Interviewer: A tryptophan sits on a helix of this bacterial sulfurtransferase, with acidic side chains nearby. That patch is the site for our binder, a nanobody.

The target is: MALEVNGKTVEVTENGYLVNQEDWTEAVGQAVADADKLEMTEKHWDIVNYLRDAHFNEGGAEPNERTIMKEMSKKWGAKASSKDMYNMFPGMPSKQGRKIAGLSQSTRKGGY

The starting binder is: DVQLVESGGGLVQAGGSLRLSCAASGFSFRLYLMYWGRQAPGKGREWVSGIRSYSGKTAYASSVKGRFTISRDNAKNTLYLQMNNLKPEDTALYYCARALGFRLRADYWGQGTQVTVSS

Here is the predicted structure of the unmutated complex.
């Protein structure tokens, strides 16, 4: 399955996950979000940035929903509630956000 | 197109200071780990300092720790290196690079800016 990004074909899995992590750009992330009909805001990109930084620099870490909410509350200077997270990512930040971030599908069994 | 353009190099006496800048364009700067490397005459490339995309956590080569400070301004798409208490052995071509993580190879780097430290 494929996405068209700036005139380039980018391969994705049946579930919309990027096949080659090296293909990721912000434009690819935007195309993945568009395929999910998700309108991206600066706060969405803050979560995507956090997930990518954790993955590449914390030994493949996969922050859970509570960790994401705590971190975003600190970054935004205001409480980031579970309701806020669901309103931003109906597919959950730890899952839908990972897909948009160009990271592999979560390996946590409880997050299936 | 990805571009990284370094500036701020020059000739400085030992004990002096310089501030290097790296202007980034053609990509979402805030989403990448950025680092400074250097190459002295007759030597291979040396990793100098890196700064993470989200956390802002920094790391330094032991040879520059306590003297150099890396920073970034994501609003201006600019990476900085403040170099204090410069030594002749800091003489090198300094370049910025984009990477996914500290231990990963850079996929883009600039042409570099020359720093020369005289005794």
């Amino acid at each position: 399955m494929a996405l068209e990004v700036n005139g380039k074909t980018v391969e994705v899995t049946e579930n919309g996950y990027l096949v080659n992590q090296e293909d990721w750009t912000e434009a690819v992330g935007q195309a993945v979000a568009d395929a999910d009909k998700l309108e991206m805001t600066e706060k969405h990109w803050d979560i995507v940035n956090y997930l990518r930084d954790a993955h590449f620099n914390e030994g493949g870490a996969e922050p859970n929903e509570r960790t994401i909410m705590k971190e975003m509350s600190k970054k935004w200077g205001a409480k980031a509630s579970s309701k806020d997270m669901y309103n931003m990512f109906p597919g959950m930040p730890s899952k839908q956000g990972r897909k948009i971030a160009g990271l592999s599908q979560s390996t946590r069994k409880g997050g299936y | 197109d990805v571009q990284l353009v370094e500036s701020g190099g020059g000739l400085v006496q030992a004990g002096g200071s310089l501030r290097l800048s790296c202007a980034a364009s053609g990509f979402s700067f805030r989403l990448y780990l950025m680092y400074w490397g250097r190459q002295a005459p007759g030597k291979g490339r040396e990793w100098v300092s890196g700064i993470r995309s989200y956390s802002g956590k920094t790391a330094y080569a032991s040879s520059v720790k306590g003297r150099f400070t890396i920073s970034r301004d994501n609003a201006k798409n600019t990476l900085y290196l403040q170099m204090n208490n410069l030594k002749p052995e800091d003489t090198a071509l300094y370049y910025c690079a984009r990477a996914l993580g500290f231990r990963l190879r850079a996929d883009y780097w600039g042409q570099g800016t020359q720093v020369t430290v005289s005794s």

How are its variants judged?

Designer: Every structure and change in binding here is a computed prediction, with nothing measured. All mutations are in the binder, and numbering runs sequentially along each chain, without an antibody scheme.

Interviewer: Take serine 28 to tyrosine, in CDR1. Which binds more tightly, the variant or the start?

Designer: The variant, by prediction, so it becomes the incumbent, the design we build on. Ser28 lies against target Glu26 and hydrogen-bonds to it. Tyr28 holds Glu26 through a backbone bond, reaches target Trp45 and bonds to target Glu42. Binder Arg30 also gains salt bridges to target Glu42 and Asp46, so the benefit may extend beyond the ring.

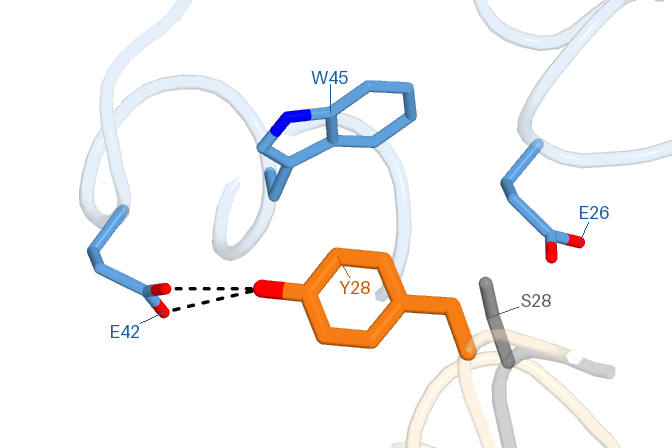
Serine 28 to tyrosine near target Glu26, Glu42 and Trp45, with the old side chain gray, the new one orange and target residues blue. Only one of the repeated predictions is pictured each time, with dashes for its possible hydrogen bonds; a bond that most other predictions lack is treated as absent in the text.

Interviewer: If the incumbent acquires alanine 99 to serine, where does binding move?

Designer: Probably nowhere; the prediction stays flat and we keep alanine. Neither side chain at this CDR3 position makes lasting contact, so the hydroxyl has no evident target partner.

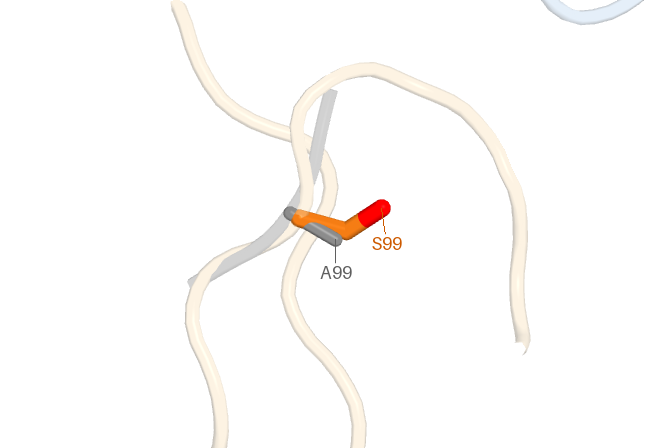
Alanine 99 to serine, with no target residue close enough to draw.

Interviewer: Is binding better or worse with tyrosine 28 to isoleucine, arginine 30 to tyrosine, serine 55 to tyrosine and leucine 100 to tryptophan?

Designer: Far worse in the prediction, and the binder cannot be placed reliably. This step alters every CDR, removing both the ring against target Trp45 and the charge facing target Glu42 and Asp46. No single mutation can take the blame.

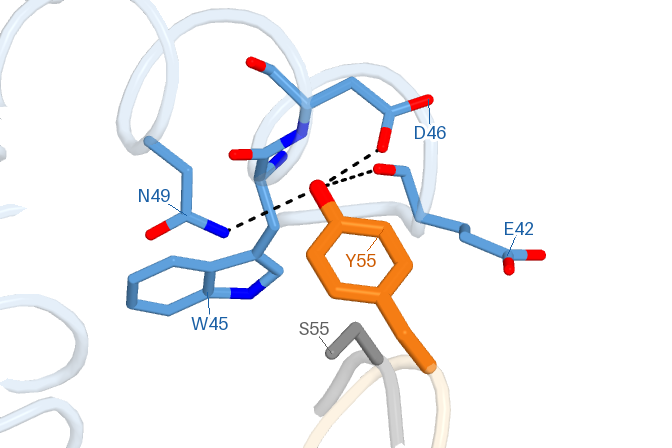
Serine 55 to tyrosine, with the old binder laid onto the new pose, near target Glu42, Trp45, Asp46 and Asn49.

Interviewer: Is the binder improved by alanine 106 to proline?

Designer: It appears not; predicted binding falls sharply, with no trustworthy pose. Ala106 has no regular target partner, so contacts don't explain this. Proline restricts the backbone and might distort CDR3.

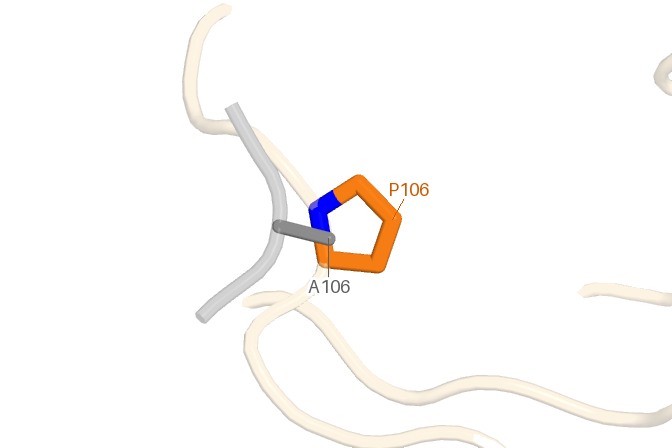
Alanine 106 to proline, with no target residue within drawing range.

Interviewer: Compare arginine 30 to valine with the incumbent. Which holds more tightly?

Designer: The incumbent, by a wide predicted margin. In CDR1, Arg30 pairs with target Glu42 and Asp46. Valine is short and uncharged, which plausibly explains why the variant finds no convincing position on this acidic patch.

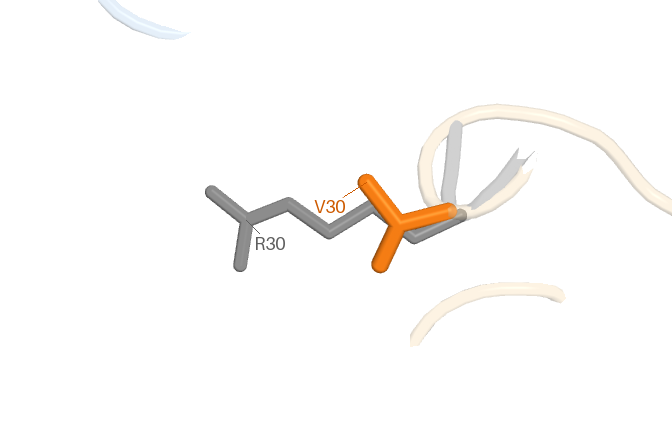
Arginine 30 to valine, with the old binder overlaid on the new pose and no target residue near enough to draw.

Interviewer: Suppose we combine tyrosine 32 to glutamine, leucine 33 to serine, arginine 52 to tyrosine and serine 55 to lysine. Which way does binding go?

Designer: Steeply downward, the model predicts, and the docking becomes uncertain. In the incumbent, Tyr32 hydrogen-bonds to target Glu26, and binder Arg52 forms salt bridges with target Asp53 and Glu58. Either loss could matter, but this step cannot separate the mutations.

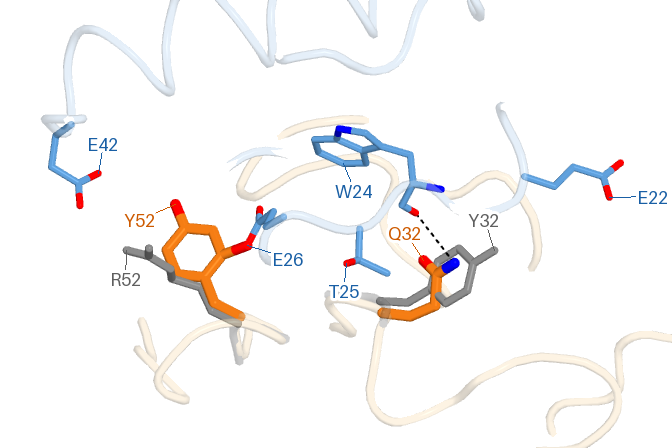
Arginine 52 to tyrosine and tyrosine 32 to glutamine, old binder overlaid on the new pose, with target Glu22, Trp24, Thr25, Glu26 and Glu42.

Interviewer: Would phenylalanine 27 to valine, arginine 30 to phenylalanine, serine 53 to glycine and tyrosine 54 to arginine bind better or worse?

Designer: Much worse, as computed, with no dependable placement. Besides Arg30, the binder gives up the Ser53 hydroxyl by target Asn49 and the Tyr54 ring against target Tyr50 and Met72. The earlier valine result suggests that losing Arg30 could be enough.

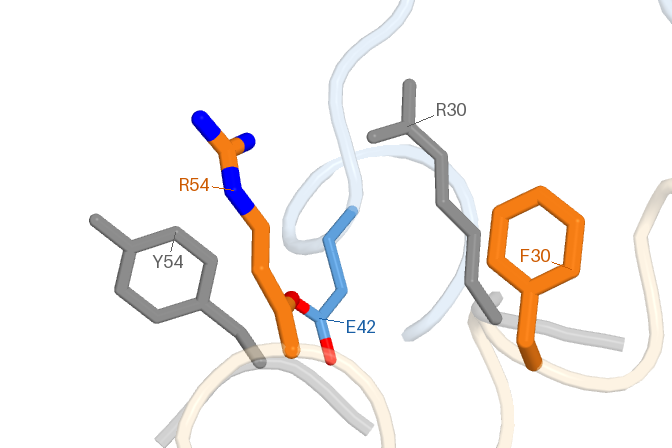
Tyrosine 54 to arginine and arginine 30 to phenylalanine, old binder overlaid on the new pose, with target Glu42.

Interviewer: Does arginine 52 to tyrosine improve things on its own?

Designer: It appears not; modelled binding drops heavily and the pose is unresolved. This CDR2 arginine lies along target Asp53, Asn57 and Glu58, pairing with the acids. Tyrosine supplies bulk without positive charge, so the charge is probably what matters.

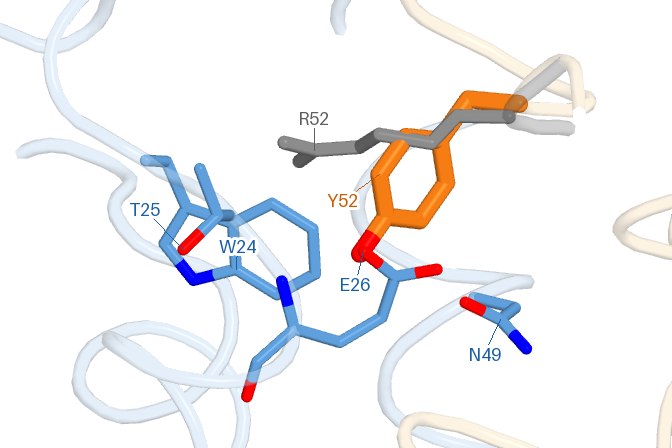
Arginine 52 to tyrosine, old binder overlaid on the new pose, with target Trp24, Thr25, Glu26 and Asn49.

Interviewer: Between tyrosine 28 to tryptophan and the incumbent, which binds more tightly?

Designer: The variant, by a large predicted margin, and it becomes the incumbent. Trp28 keeps the backbone bond to target Glu26 and still rests against Glu26 and Trp45. Target Glu42 loses its bonds to both this position and binder Arg30. The broader ring may cover the surface better, though the contacts alone don't explain so large a gain.

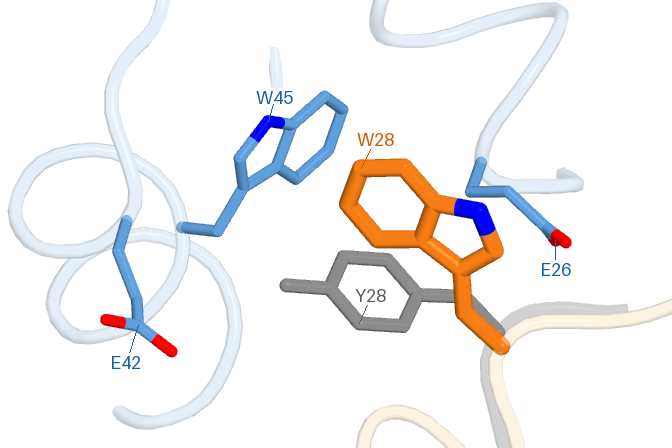
Tyrosine 28 to tryptophan, with target Glu26, Glu42 and Trp45.

Interviewer: If we add leucine 31 to phenylalanine, where does binding move?

Designer: Downward, by prediction, so leucine stays. In CDR1, Leu31 touches target Trp45 and Asn49, and phenylalanine also reaches target Trp24 and Glu26. But binder Tyr32 loses its bond to Glu26, Leu100 leaves target Glu22, and Arg30 trades target Asp46 for Glu42. In this setting, the ring may cost its neighbors more than it adds.

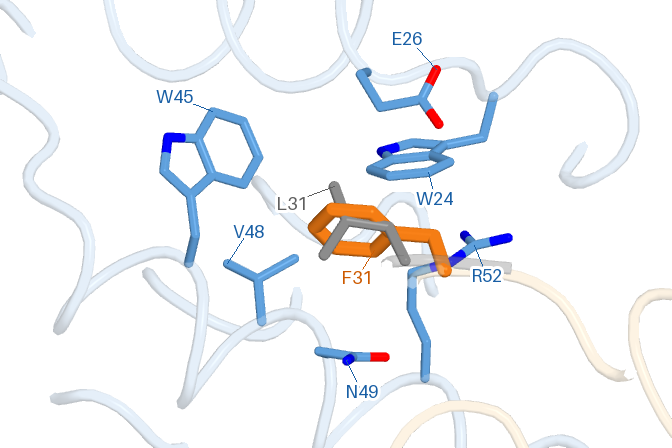
Leucine 31 to phenylalanine, with target Trp24, Glu26, Trp45, Val48, Asn49 and Arg52.

Interviewer: Is tyrosine 54 to alanine better or worse?

Designer: Far worse, the model suggests, and no clear pose emerges. From CDR2, Tyr54 fits against target Asn49, Tyr50, Asp53, Glu71, Met72 and Lys75, hydrogen-bonding to Glu71. A methyl group presumably leaves most of that surface uncovered.

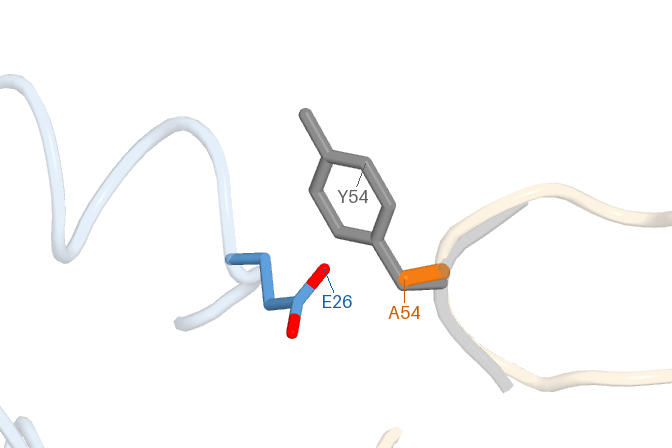
Tyrosine 54 to alanine, old binder overlaid on the new pose, with target Glu26.

Interviewer: Does threonine 58 to lysine help?

Designer: It appears not; predicted binding is about the same, and the incumbent stands. Neither residue at this CDR2 position engages the target consistently. Positive charge seems to need an acid within reach.

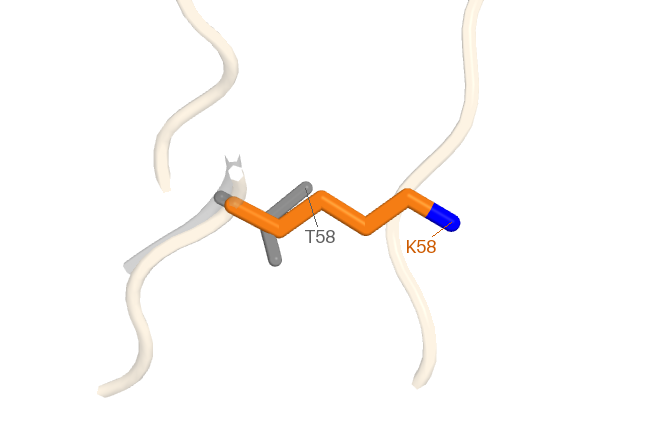
Threonine 58 to lysine, with no target residue close enough to show.

Interviewer: Compare leucine 100 to aspartate with the incumbent. Which is tighter?

Designer: The incumbent is predicted to be far tighter, and the variant's placement is unreliable. In CDR3, Leu100 leans on target Glu22 and Phe56. Aspartate would put a negative charge beside an acid and a hydrophobic ring, probably suiting neither.

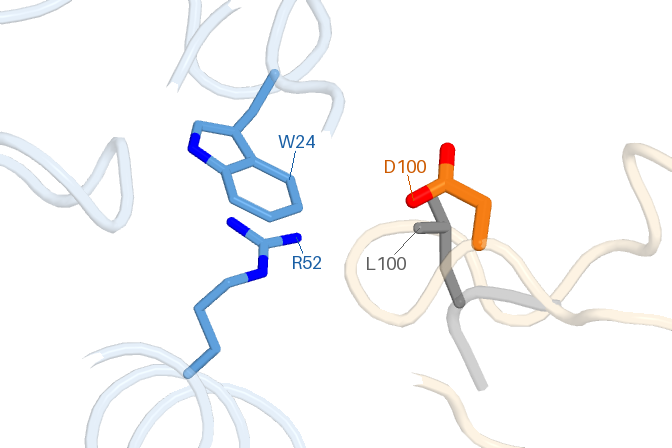
Leucine 100 to aspartate, old binder overlaid on the new pose, with target Trp24 and Arg52.

Interviewer: With serine 55 to asparagine, which direction does binding take?

Designer: Sharply downward, as modelled. Ser55 in CDR2 has a backbone hydrogen bond to target Asp53, whereas asparagine only grazes it. Binder Arg52 also stops packing against Asp53, and Arg30 loses its backbone bond to target Asn49. The larger side chain may disturb how the loops sit.

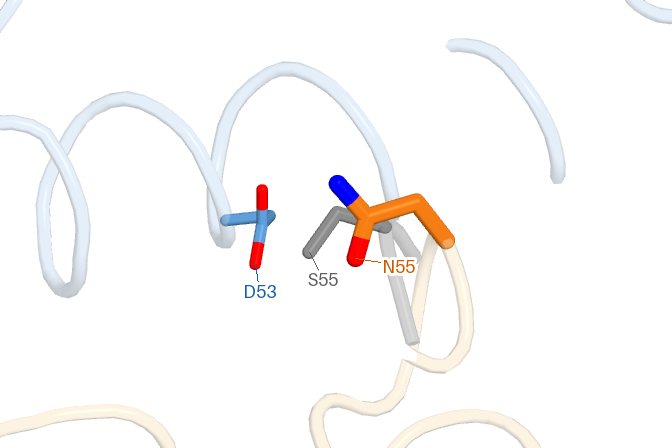
Serine 55 to asparagine, with target Asp53.

Interviewer: Take tryptophan 28 to serine, leucine 31 to phenylalanine, arginine 103 to glycine and leucine 104 to serine together. Better or worse?

Designer: Better, by prediction, and all are carried into the new incumbent. Ser28 bonds to target Glu26 but gives up Trp45, while Phe31 spans target Trp24, Glu26, Trp45 and Asn49. Binder Arg30 now lies against Trp45 and pairs with target Glu26 and Glu42 instead of Asp46. In CDR3, position 103 has no stable contact either way, and position 104 lets go of target Phe56.

Since Phe31 is unfavorable beside Trp28, the smaller serine may give it and Arg30 room. The CDR3 mutations could also contribute, so none gets sole credit.

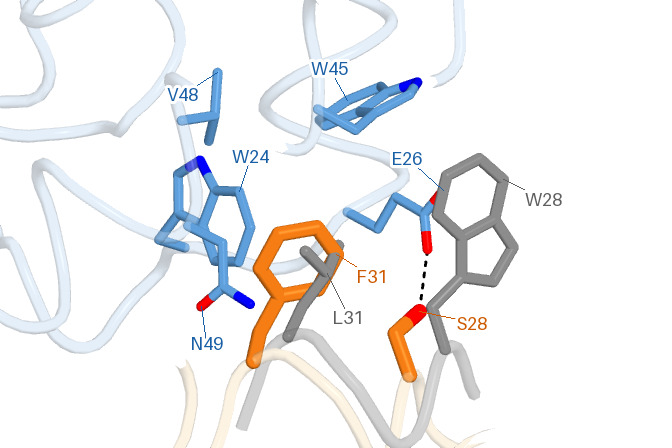
Leucine 31 to phenylalanine and tryptophan 28 to serine, with target Trp24, Glu26, Trp45, Val48 and Asn49.

Interviewer: Is this binder improved by serine 55 to phenylalanine?

Designer: It appears not; expected binding worsens. The ring meets target Tyr50 and Asp53, but this position's backbone bond to Asp53 goes, and binder Tyr54 loses its hold on target Glu71. The new packing apparently fails to repay those losses.

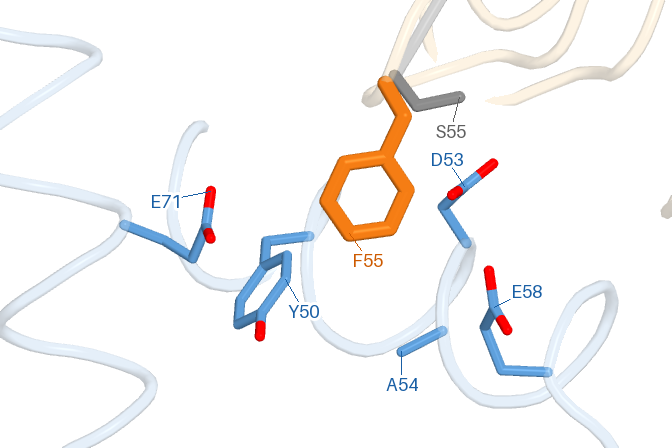
Serine 55 to phenylalanine, with target Tyr50, Asp53, Ala54, Glu58 and Glu71.

Interviewer: Which binds more tightly, leucine 100 to phenylalanine or the incumbent?

Designer: Neither; the predictions look equivalent, so leucine remains. Phenylalanine keeps the contact with target Phe56 and adds target Glu22 and Arg52, to no evident benefit. Leucine may already supply enough hydrophobic surface.

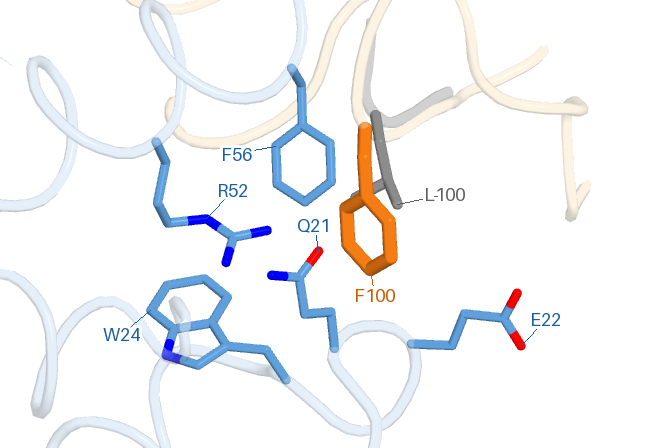
Leucine 100 to phenylalanine, with target Gln21, Glu22, Trp24, Arg52 and Phe56.

Interviewer: Which design comes out best overall?

Designer: The incumbent, which has a confidently modelled interface and is predicted to bind far better than the start. It carries leucine 31 to phenylalanine, arginine 103 to glycine and leucine 104 to serine, with position 28 back at serine.

Its sequence is: DVQLVESGGGLVQAGGSLRLSCAASGFSFRFYLMYWGRQAPGKGREWVSGIRSYSGKTAYASSVKGRFTISRDNAKNTLYLQMNNLKPEDTALYYCARALGFGSRADYWGQGTQVTVSS

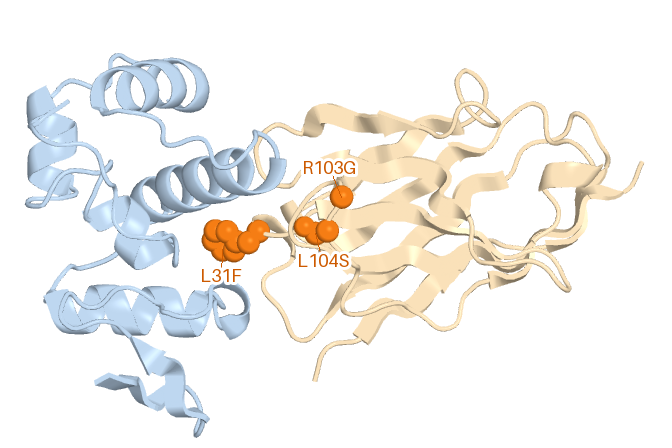
The whole final complex, with the target pale blue, the binder pale orange and side chains that differ from the start as orange spheres.

Interviewer: So what does this target want from a binder?

Designer: The predictions favor long, positive side chains placed against its acids: binder Arg30 by target Glu26 and Glu42, and binder Arg52 by target Asp53 and Glu58. They favor tyrosine at binder position 54 to cover the helical surface and bond to target Glu71, a small serine at 55, and leucine or phenylalanine at 100 against target Phe56.

Around target Trp45, they favor a large ring at either binder position 28 or 31: Trp28 with Leu31 or, better, Ser28 with Phe31 alongside Gly103 and Ser104. They argue against combining Trp28 with Phe31, removing the charge at 30 or 52, trimming Tyr54, enlarging Ser55, or putting aspartate at 100 or proline at 106.